# Side-chain replacements in a minibinder for a Methylobacterium DUF3617 protein

The surface covered by this 70-residue minibinder lay on a DUF3617 family protein from Methylobacterium. It consisted of several β-strands and an adjoining loop, with hydrophobic side chains flanked by arginines. Nothing was tested at the bench: all structures and effects on binding were computed.

Target sequence: MDIRNSHLLVSVLMLCTSFSSTQAEDLPRSGDYKVIYTGVNMAPIKPMPIGENRSIAMSNVTMTAVNTEGSGFLNNLAGRCVGMATLDNEAKTVESHGRCVYADAGGDQIFEKYDYPVQAQGAGLRGTAEWTGGTGKFAGISGDVELTNTRLSPMTDGIAQVSGTKTGRYSFNNATSSLK

Starting binder: MKKKEKEINFKITNESFLEMLKEVFEEVEDPPIKEGNYSLVEVYYEDDDTWELQIRDENGKVLAVMREKV

The predicted pose of the binder on its target:
């Protein structure tokens, strides 16, 4: 009589770590979005006077962007913007123009050109931008963007915190974005 | 062309500033900018109301430019 329950071997249903559902492109060919960003403006150069009441200043912003849906376009992307602001101390206005680049974790990039038309200094700025192109999964991207930008802290030691929104619709150019 | 300039000398590291150069400047010399001493020059061209942000080497050669209308 020879009985051994030597070992209860639990059959481990090993899920294959090689399971992959990765697609070359997860974004729809077009879509609406709303993005919130926060960032730090590091302005190392003091404003340059260019007239009696006018000056120009560099903007240099490092930011993080989050899609309000928690996923999708521009969600959790690192961004960098460089541009210039024109200040008029008599009219108390500001105007700003520049460029941004956003990158995902894989290094695919989106390019933006932004414009804040002349408007009153103070609370918040409203502007527009366009997606001027991209790399990898963002190749052939286009679209217009509505922008807001608000300074959250005073400029101290050349540093100020900012926040804002980007709202719009993107699309991929069929001729250049051909699905890969 | 009439212009105004304001210059800061700086040393490029391979971290934040090189990332900015690669991401946003329109023209970069080949080979890529390397660690060293450079100047960052704001240029305002009075005749056409144009702003440039230039990176120059120690000899004053412009290596990279970002350009905007004021």
């Amino acid at each position: 009589m020879d009985i051994r329950n030597s070992h209860l071997l639990v059959s481990v249903l090993m899920l294959c770590t090689s399971f992959s559902s990765t697609q070359a492109e997860d974004l729809p060919r077009s879509g609406d979005y709303k993005v919130i960003y926060t960032g730090v403006n590091m302005a190392p150069i003091k404003p340059m006077p260019i007239g009696e009441n006018r000056s120009i200043a560099m903007s240099n912003v490092t930011m993080t962007a989050v899609n309000t849906e928690g996923s999708g376009f521009l969600n959790n992307l690192a961004g960098r913007c460089v541009g210039m602001a024109t200040l008029d101390n008599e009219a108390k206005t500001v105007e700003s123009h520049g460029r941004c680049v956003y990158a995902d974790a894989g290094g695919d990039q989106i390019f933006e050109k932004y414009d804040y038309p002349v408007q009153a200094q103070g609370a918040g700025l409203r502007g527009t931008a366009e997606w001027t192109g991209g790399t990898g999964k963002f190749a052939g991207i286009s679209g217009d963007v509505e922008l807001t930008n608000t300074r959250l802290s005073p400029m101290t030691d050349g540093i100020a915190q900012v926040s804002g929104t980007k709202t719009g619709r993107y699309s991929f150019n069929n001729a250049t974005s051909s699905l890969k | 062309m009439k212009k105004k300039e304001k210059e800061i000398n700086f040393k490029i590291t391979n971290e934040s500033f090189l990332e900015m150069l690669k991401e946003v400047f329109e023209e970069v010399e080949d080979p890529p900018i390397k660690e060293g001493n450079y100047s960052l020059v704001e240029v305002y061209y009075e005749d056409d109301d144009t702003w440039e942000l230039q990176i120059r080497d120690e000899n004053g050669k412009v290596l990279a430019v970002m350009r905007e209308k004021v």

At the start, the binder's first strand ran beside the target's loop around K46 and M48, while its other strands covered target I50, I56, M58, V82 and M84. Each variant was compared with its parent, the best design up to that point.

## E23K, L40N and K69D

Binder E23, in the helix, only grazed target V101 and Q109. L40 in strand 2 had no lasting contact, and K69 in strand 4 brushed target M84. The predicted effect of the three replacements on binding was detrimental, and the parent was kept. The variant could not be placed reliably on the target, and the loss could not be assigned to any one replacement.

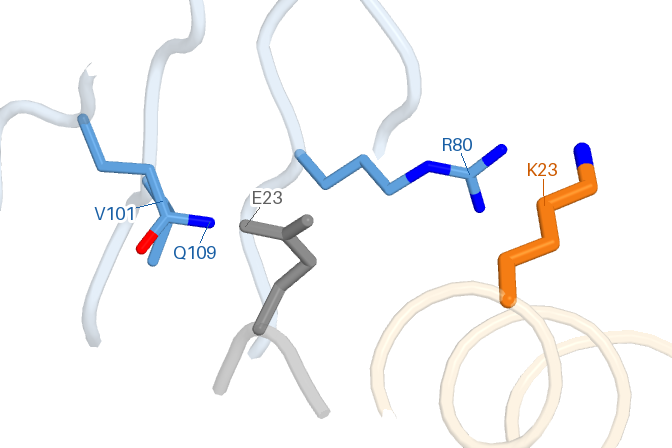
E23K near target R80, V101 and Q109, with the variant laid onto the parent's pose; the old side chain is gray, the new one orange and target residues blue. Only one of the repeated predictions is pictured each time, with dashes for its possible hydrogen bonds; the text goes by what most predictions agree on, which may be fewer bonds.

## E23R

The same lightly engaged helix glutamate was replaced with arginine alone. The E23R variant gained a great deal of predicted affinity and became the parent. R23 lay against target F111, and binder L40 now reached target N60. Arginine's flat, positive guanidinium group pairs well with aromatic rings, which may explain its advantage over glutamate.

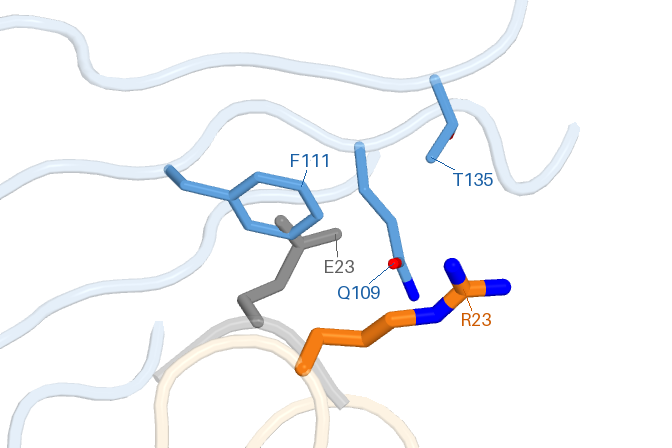
E23R with target Q109, F111 and T135, the old binder laid onto the new pose.

## R23H, E26K and Y44F

Binder R23 rested on target F111, loop residue E26 formed a salt bridge with target R99, and Y44 in strand 2 touched target M48, I50 and I56. In terms of predicted binding, these replacements made the binder far inferior to the parent, and they were dropped.

H23 kept F111 and hydrogen-bonded to Q109, but K26 found no steady partner, as expected for a positive charge near arginine. F44 kept I50 and I56 but lost M48, and the salt bridge from binder D49 to target R54 disappeared. Any of the replacements could have contributed.

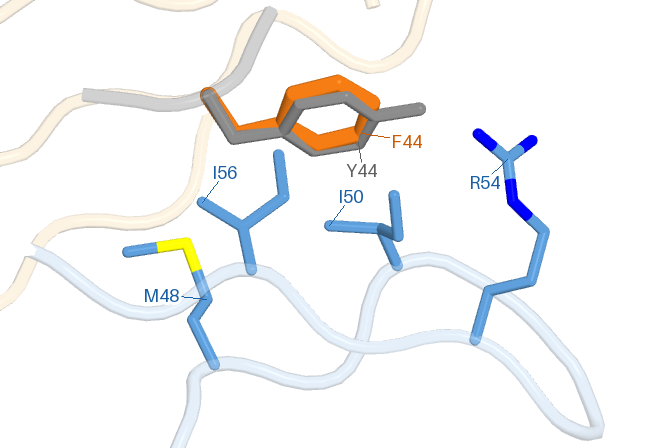
Y44F with target M48, I50, R54 and I56.

## F17D

F17, in the binder's helix, leaned on target R80. The modelled effect of F17D on binding was favorable, and it was carried forward. D17 made no consistent target contact in this model, so contacts did not explain the gain. A negative charge near R80 may have been a better electrostatic match.

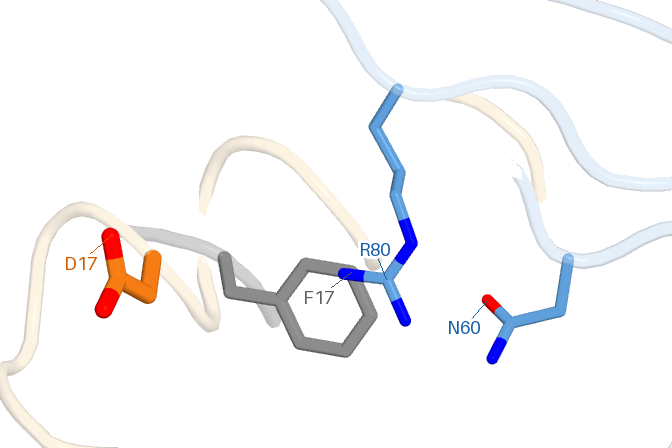
F17D with target N60 and R80.

## W51F

W51, in binder strand 3, covered target I56, G83 and M84. The W51F variant lost much of its predicted affinity and was set aside. F51 still touched I56 and M84 but no longer G83. Binder V70 lost target T86, although E42 gained a hydrogen bond to the backbone of target M58. Glycine leaves a hollow on a strand's surface, which the broad indole probably filled better than a smaller side chain could.

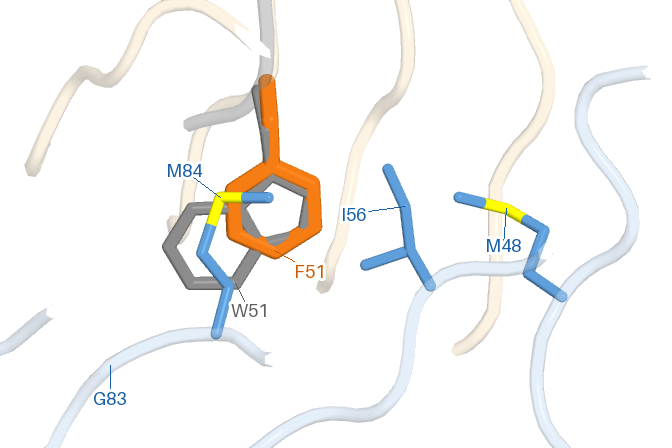
W51F with target M48, I56, G83 and M84.

## R23M

In the parent, binder R23 contacted target V101 and F111. R23M was expected to make the binder far inferior to the parent and was not kept. No dependable binding pose emerged. Methionine is long and flexible but lacks the guanidinium, suggesting that hydrophobic reach alone was insufficient here.

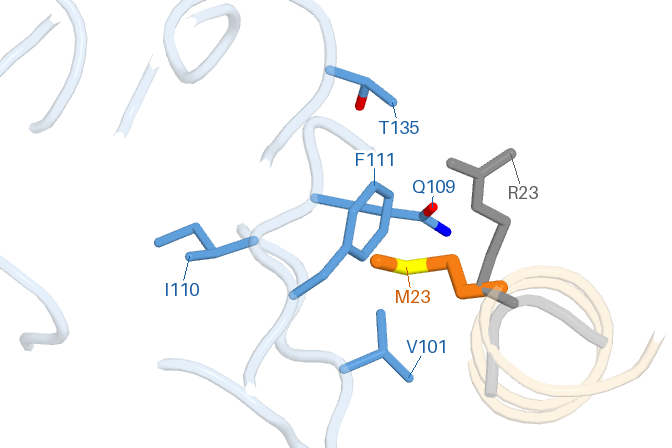
R23M laid onto the parent's pose, with target V101, Q109, I110, F111 and T135.

## Y44F

This replacement removed only the hydroxyl from binder Y44, which sat against target M48, I50 and I56. Its computed effect on binding was strongly detrimental, so tyrosine stayed.

F44 retained those neighbors, but binder V24 lost target V82, V70 lost target T86, and the D49 salt bridge to target R54 broke, as it had in the earlier variant containing Y44F. The hydroxyl may have helped organize this edge of the interface, though it showed no hydrogen bond to the target.

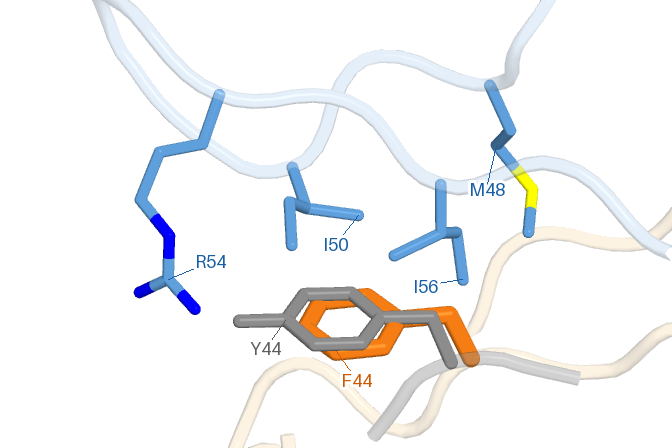
Y44F with target M48, I50, R54 and I56.

## Y44I

The same tyrosine, over target M48, I50 and I56, was exchanged for isoleucine. The variant was predicted to lose affinity sharply and was discarded. Its position on the target was uncertain. Isoleucine suits β-strands, but it offers neither the ring nor the hydroxyl, and this site apparently needed more than a hydrophobic side chain.

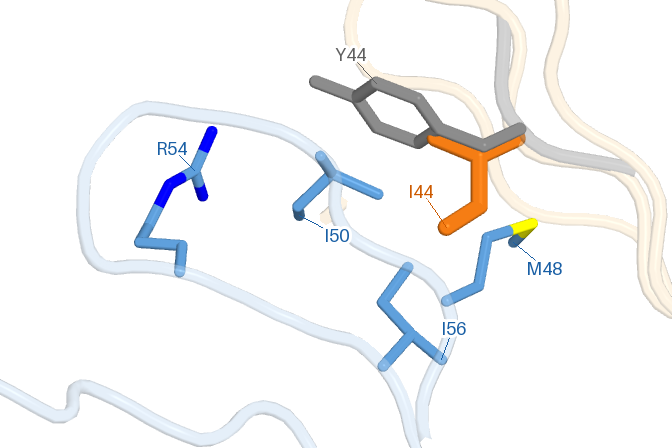
Y44I laid onto the parent's pose, with target M48, I50, R54 and I56.

## V70F

V70, the binder's C-terminal residue, nestled against target I56, M84 and T86. For modelled binding, V70F left the binder far behind the parent, which was retained. F70 touched only T86, and a new hydrogen bond from binder E42 to the target's M58 backbone did not compensate. The ring was probably too bulky for the space valine had occupied.

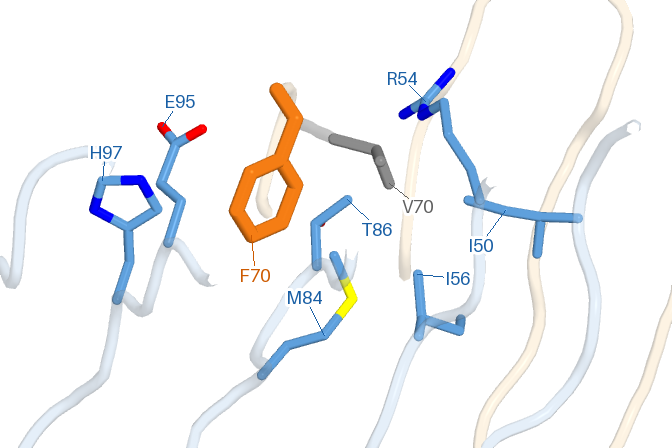
V70F with target I50, R54, I56, M84, T86, E95 and H97.

## K6D, M20L and W51S

Binder K6, in strand 1, touched target P44 and M48 and hydrogen-bonded to the K46 backbone. M20, in the helix, spread across target G79, V101, Y102 and A103, while W51 covered target I56, G83 and M84. The predicted effect of replacing all three was severely detrimental, and none was kept.

The model found no convincing arrangement for the complex. Given the W51F result, serine at 51 was a plausible cause, but K6D and M20L could not be judged separately.

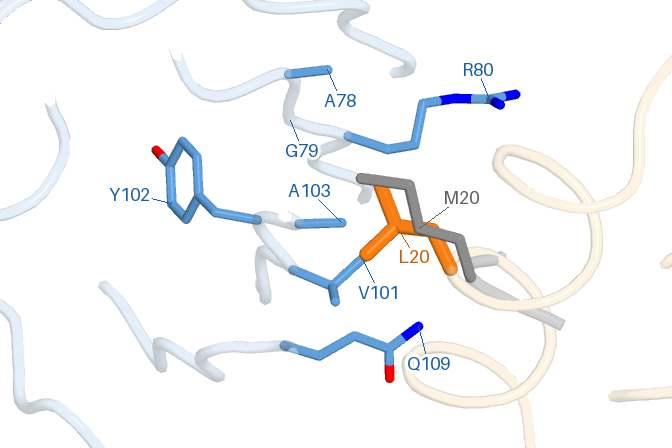
M20L laid onto the parent's pose, with target A78, G79, R80, V101, Y102, A103 and Q109.

## V70Y

Tyrosine replaced the terminal valine beside target I56, M84 and T86. The V70Y variant lost substantial computed affinity, and valine remained. It had no well-defined pose. Together with V70F, this suggested that the site had little room for an aromatic ring.

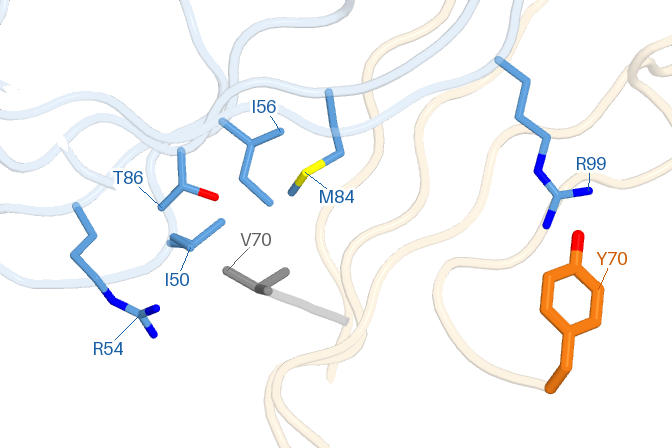
V70Y laid onto the parent's pose, with target I50, R54, I56, M84, T86 and R99.

## K6Q, L53M and M66F

Binder K6 lay along target P44 and M48, bonded to the K46 backbone. L53 in strand 3 touched target M58 and V82, and M66 in strand 4 touched target V82 and R99. In predicted binding, this combination was superior to the parent, and all three replacements were carried forward.

Q6 and M53 preserved their predecessors' contacts. F66 kept V82 and R99 and added G83, while binder V70 lost target T86. Fuller coverage near the glycine may have helped, but no variant isolated M66F.

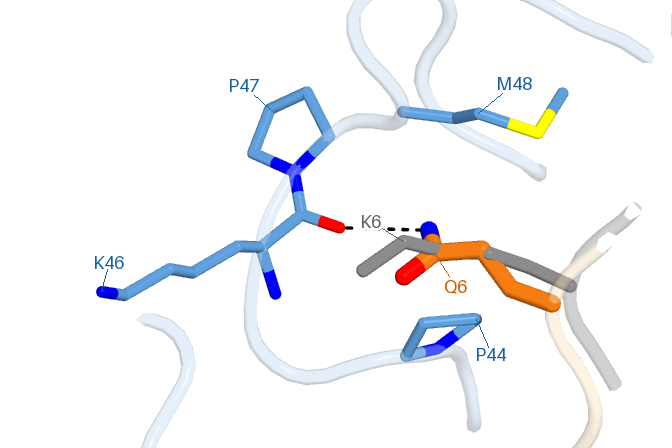
K6Q with target P44, K46, P47 and M48.

## R23E

Binder R23 now hydrogen-bonded to target Q109 as well as resting on F111. The predicted effect of restoring the original glutamate was highly detrimental, so arginine stayed. The variant could not be positioned with confidence. Glutamate is shorter, negative and unable to donate that hydrogen bond, which likely made it a poor partner for both residues.

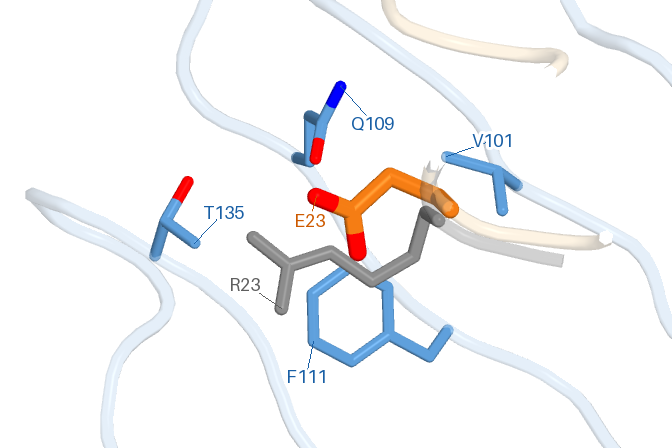
R23E laid onto the parent's pose, with target V101, Q109, F111 and T135.

## E42M

E42, in binder strand 2, lay against target M48 and M58. The E42M variant lost a large amount of modelled affinity and was not adopted.

M42 kept both neighbors and added target I56, A57 and M84, while binder I8 gained target M58 and V24 gained V101. However, binder W51 lost target I56, F66 lost G83, and E19 lost its backbone hydrogen bond to Q109. Methionine may have crowded the interface and displaced better-fitting residues.

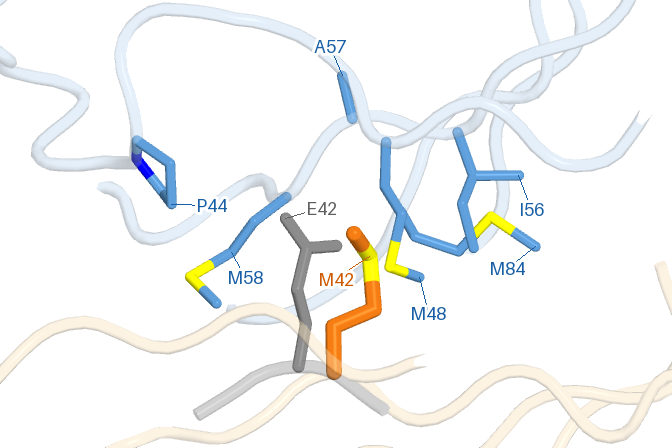
E42M with target P44, M48, I56, A57, M58 and M84.

## L21S

L21, in the binder's helix, rested against target R80. L21S was expected to make the binder inferior to the parent, which was kept. S21 only skimmed R80, and binder E19 lost its backbone hydrogen bond to target Q109, although V24 gained target V101 and Y44 regained M48. Serine was probably too short and polar to cover the arginine's aliphatic stem.

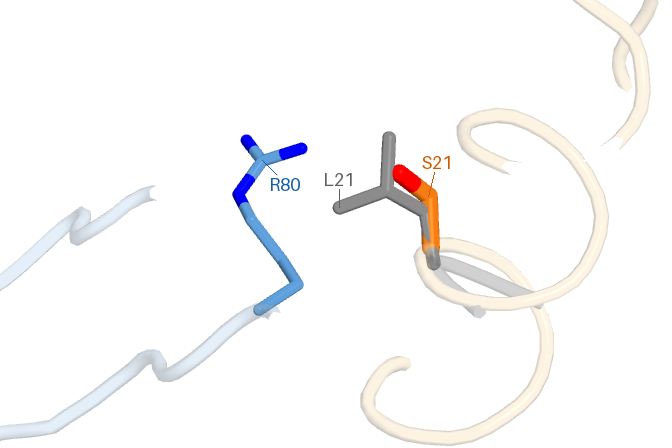
L21S with target R80.

## The final design and the target's preferences

The best design carried K6Q, F17D, E23R, L53M and M66F. It was predicted to bind far better than the starting binder, with a confidently modelled interface in which D17 now formed a salt bridge with target R80.

Final binder: MKKKEQEINFKITNESDLEMLKRVFEEVEDPPIKEGNYSLVEVYYEDDDTWEMQIRDENGKVLAVFREKV

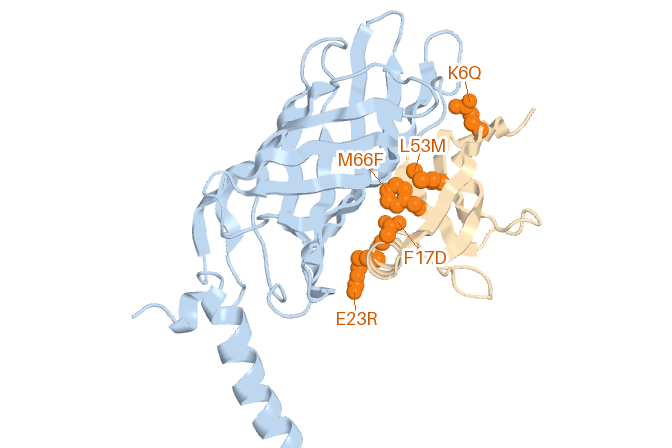
The final complex, with the target pale blue, the binder pale orange and side chains that differ from the start as orange spheres.

The predictions favored a hydrophobic center with closely matched side chains: binder W51 over target I56, G83 and M84, tyrosine with its hydroxyl at 44 beside target I50, and a compact valine at 70. M53 and F66 covered target V82, and Q6 bonded to the loop backbone, but these were supported only as a group.

On the helix, the predictions favored arginine at 23 for target F111 and Q109, with aspartate at 17 and leucine at 21 for target R80. M20 lay broadly across target G79, V101 and their neighbors, though it was never replaced alone. The replacements to avoid were glutamate or methionine at 23, a smaller ring at 51, phenylalanine or isoleucine at 44, aromatics at 70, serine at 21, and methionine at 42, where added contacts came with weaker predicted binding.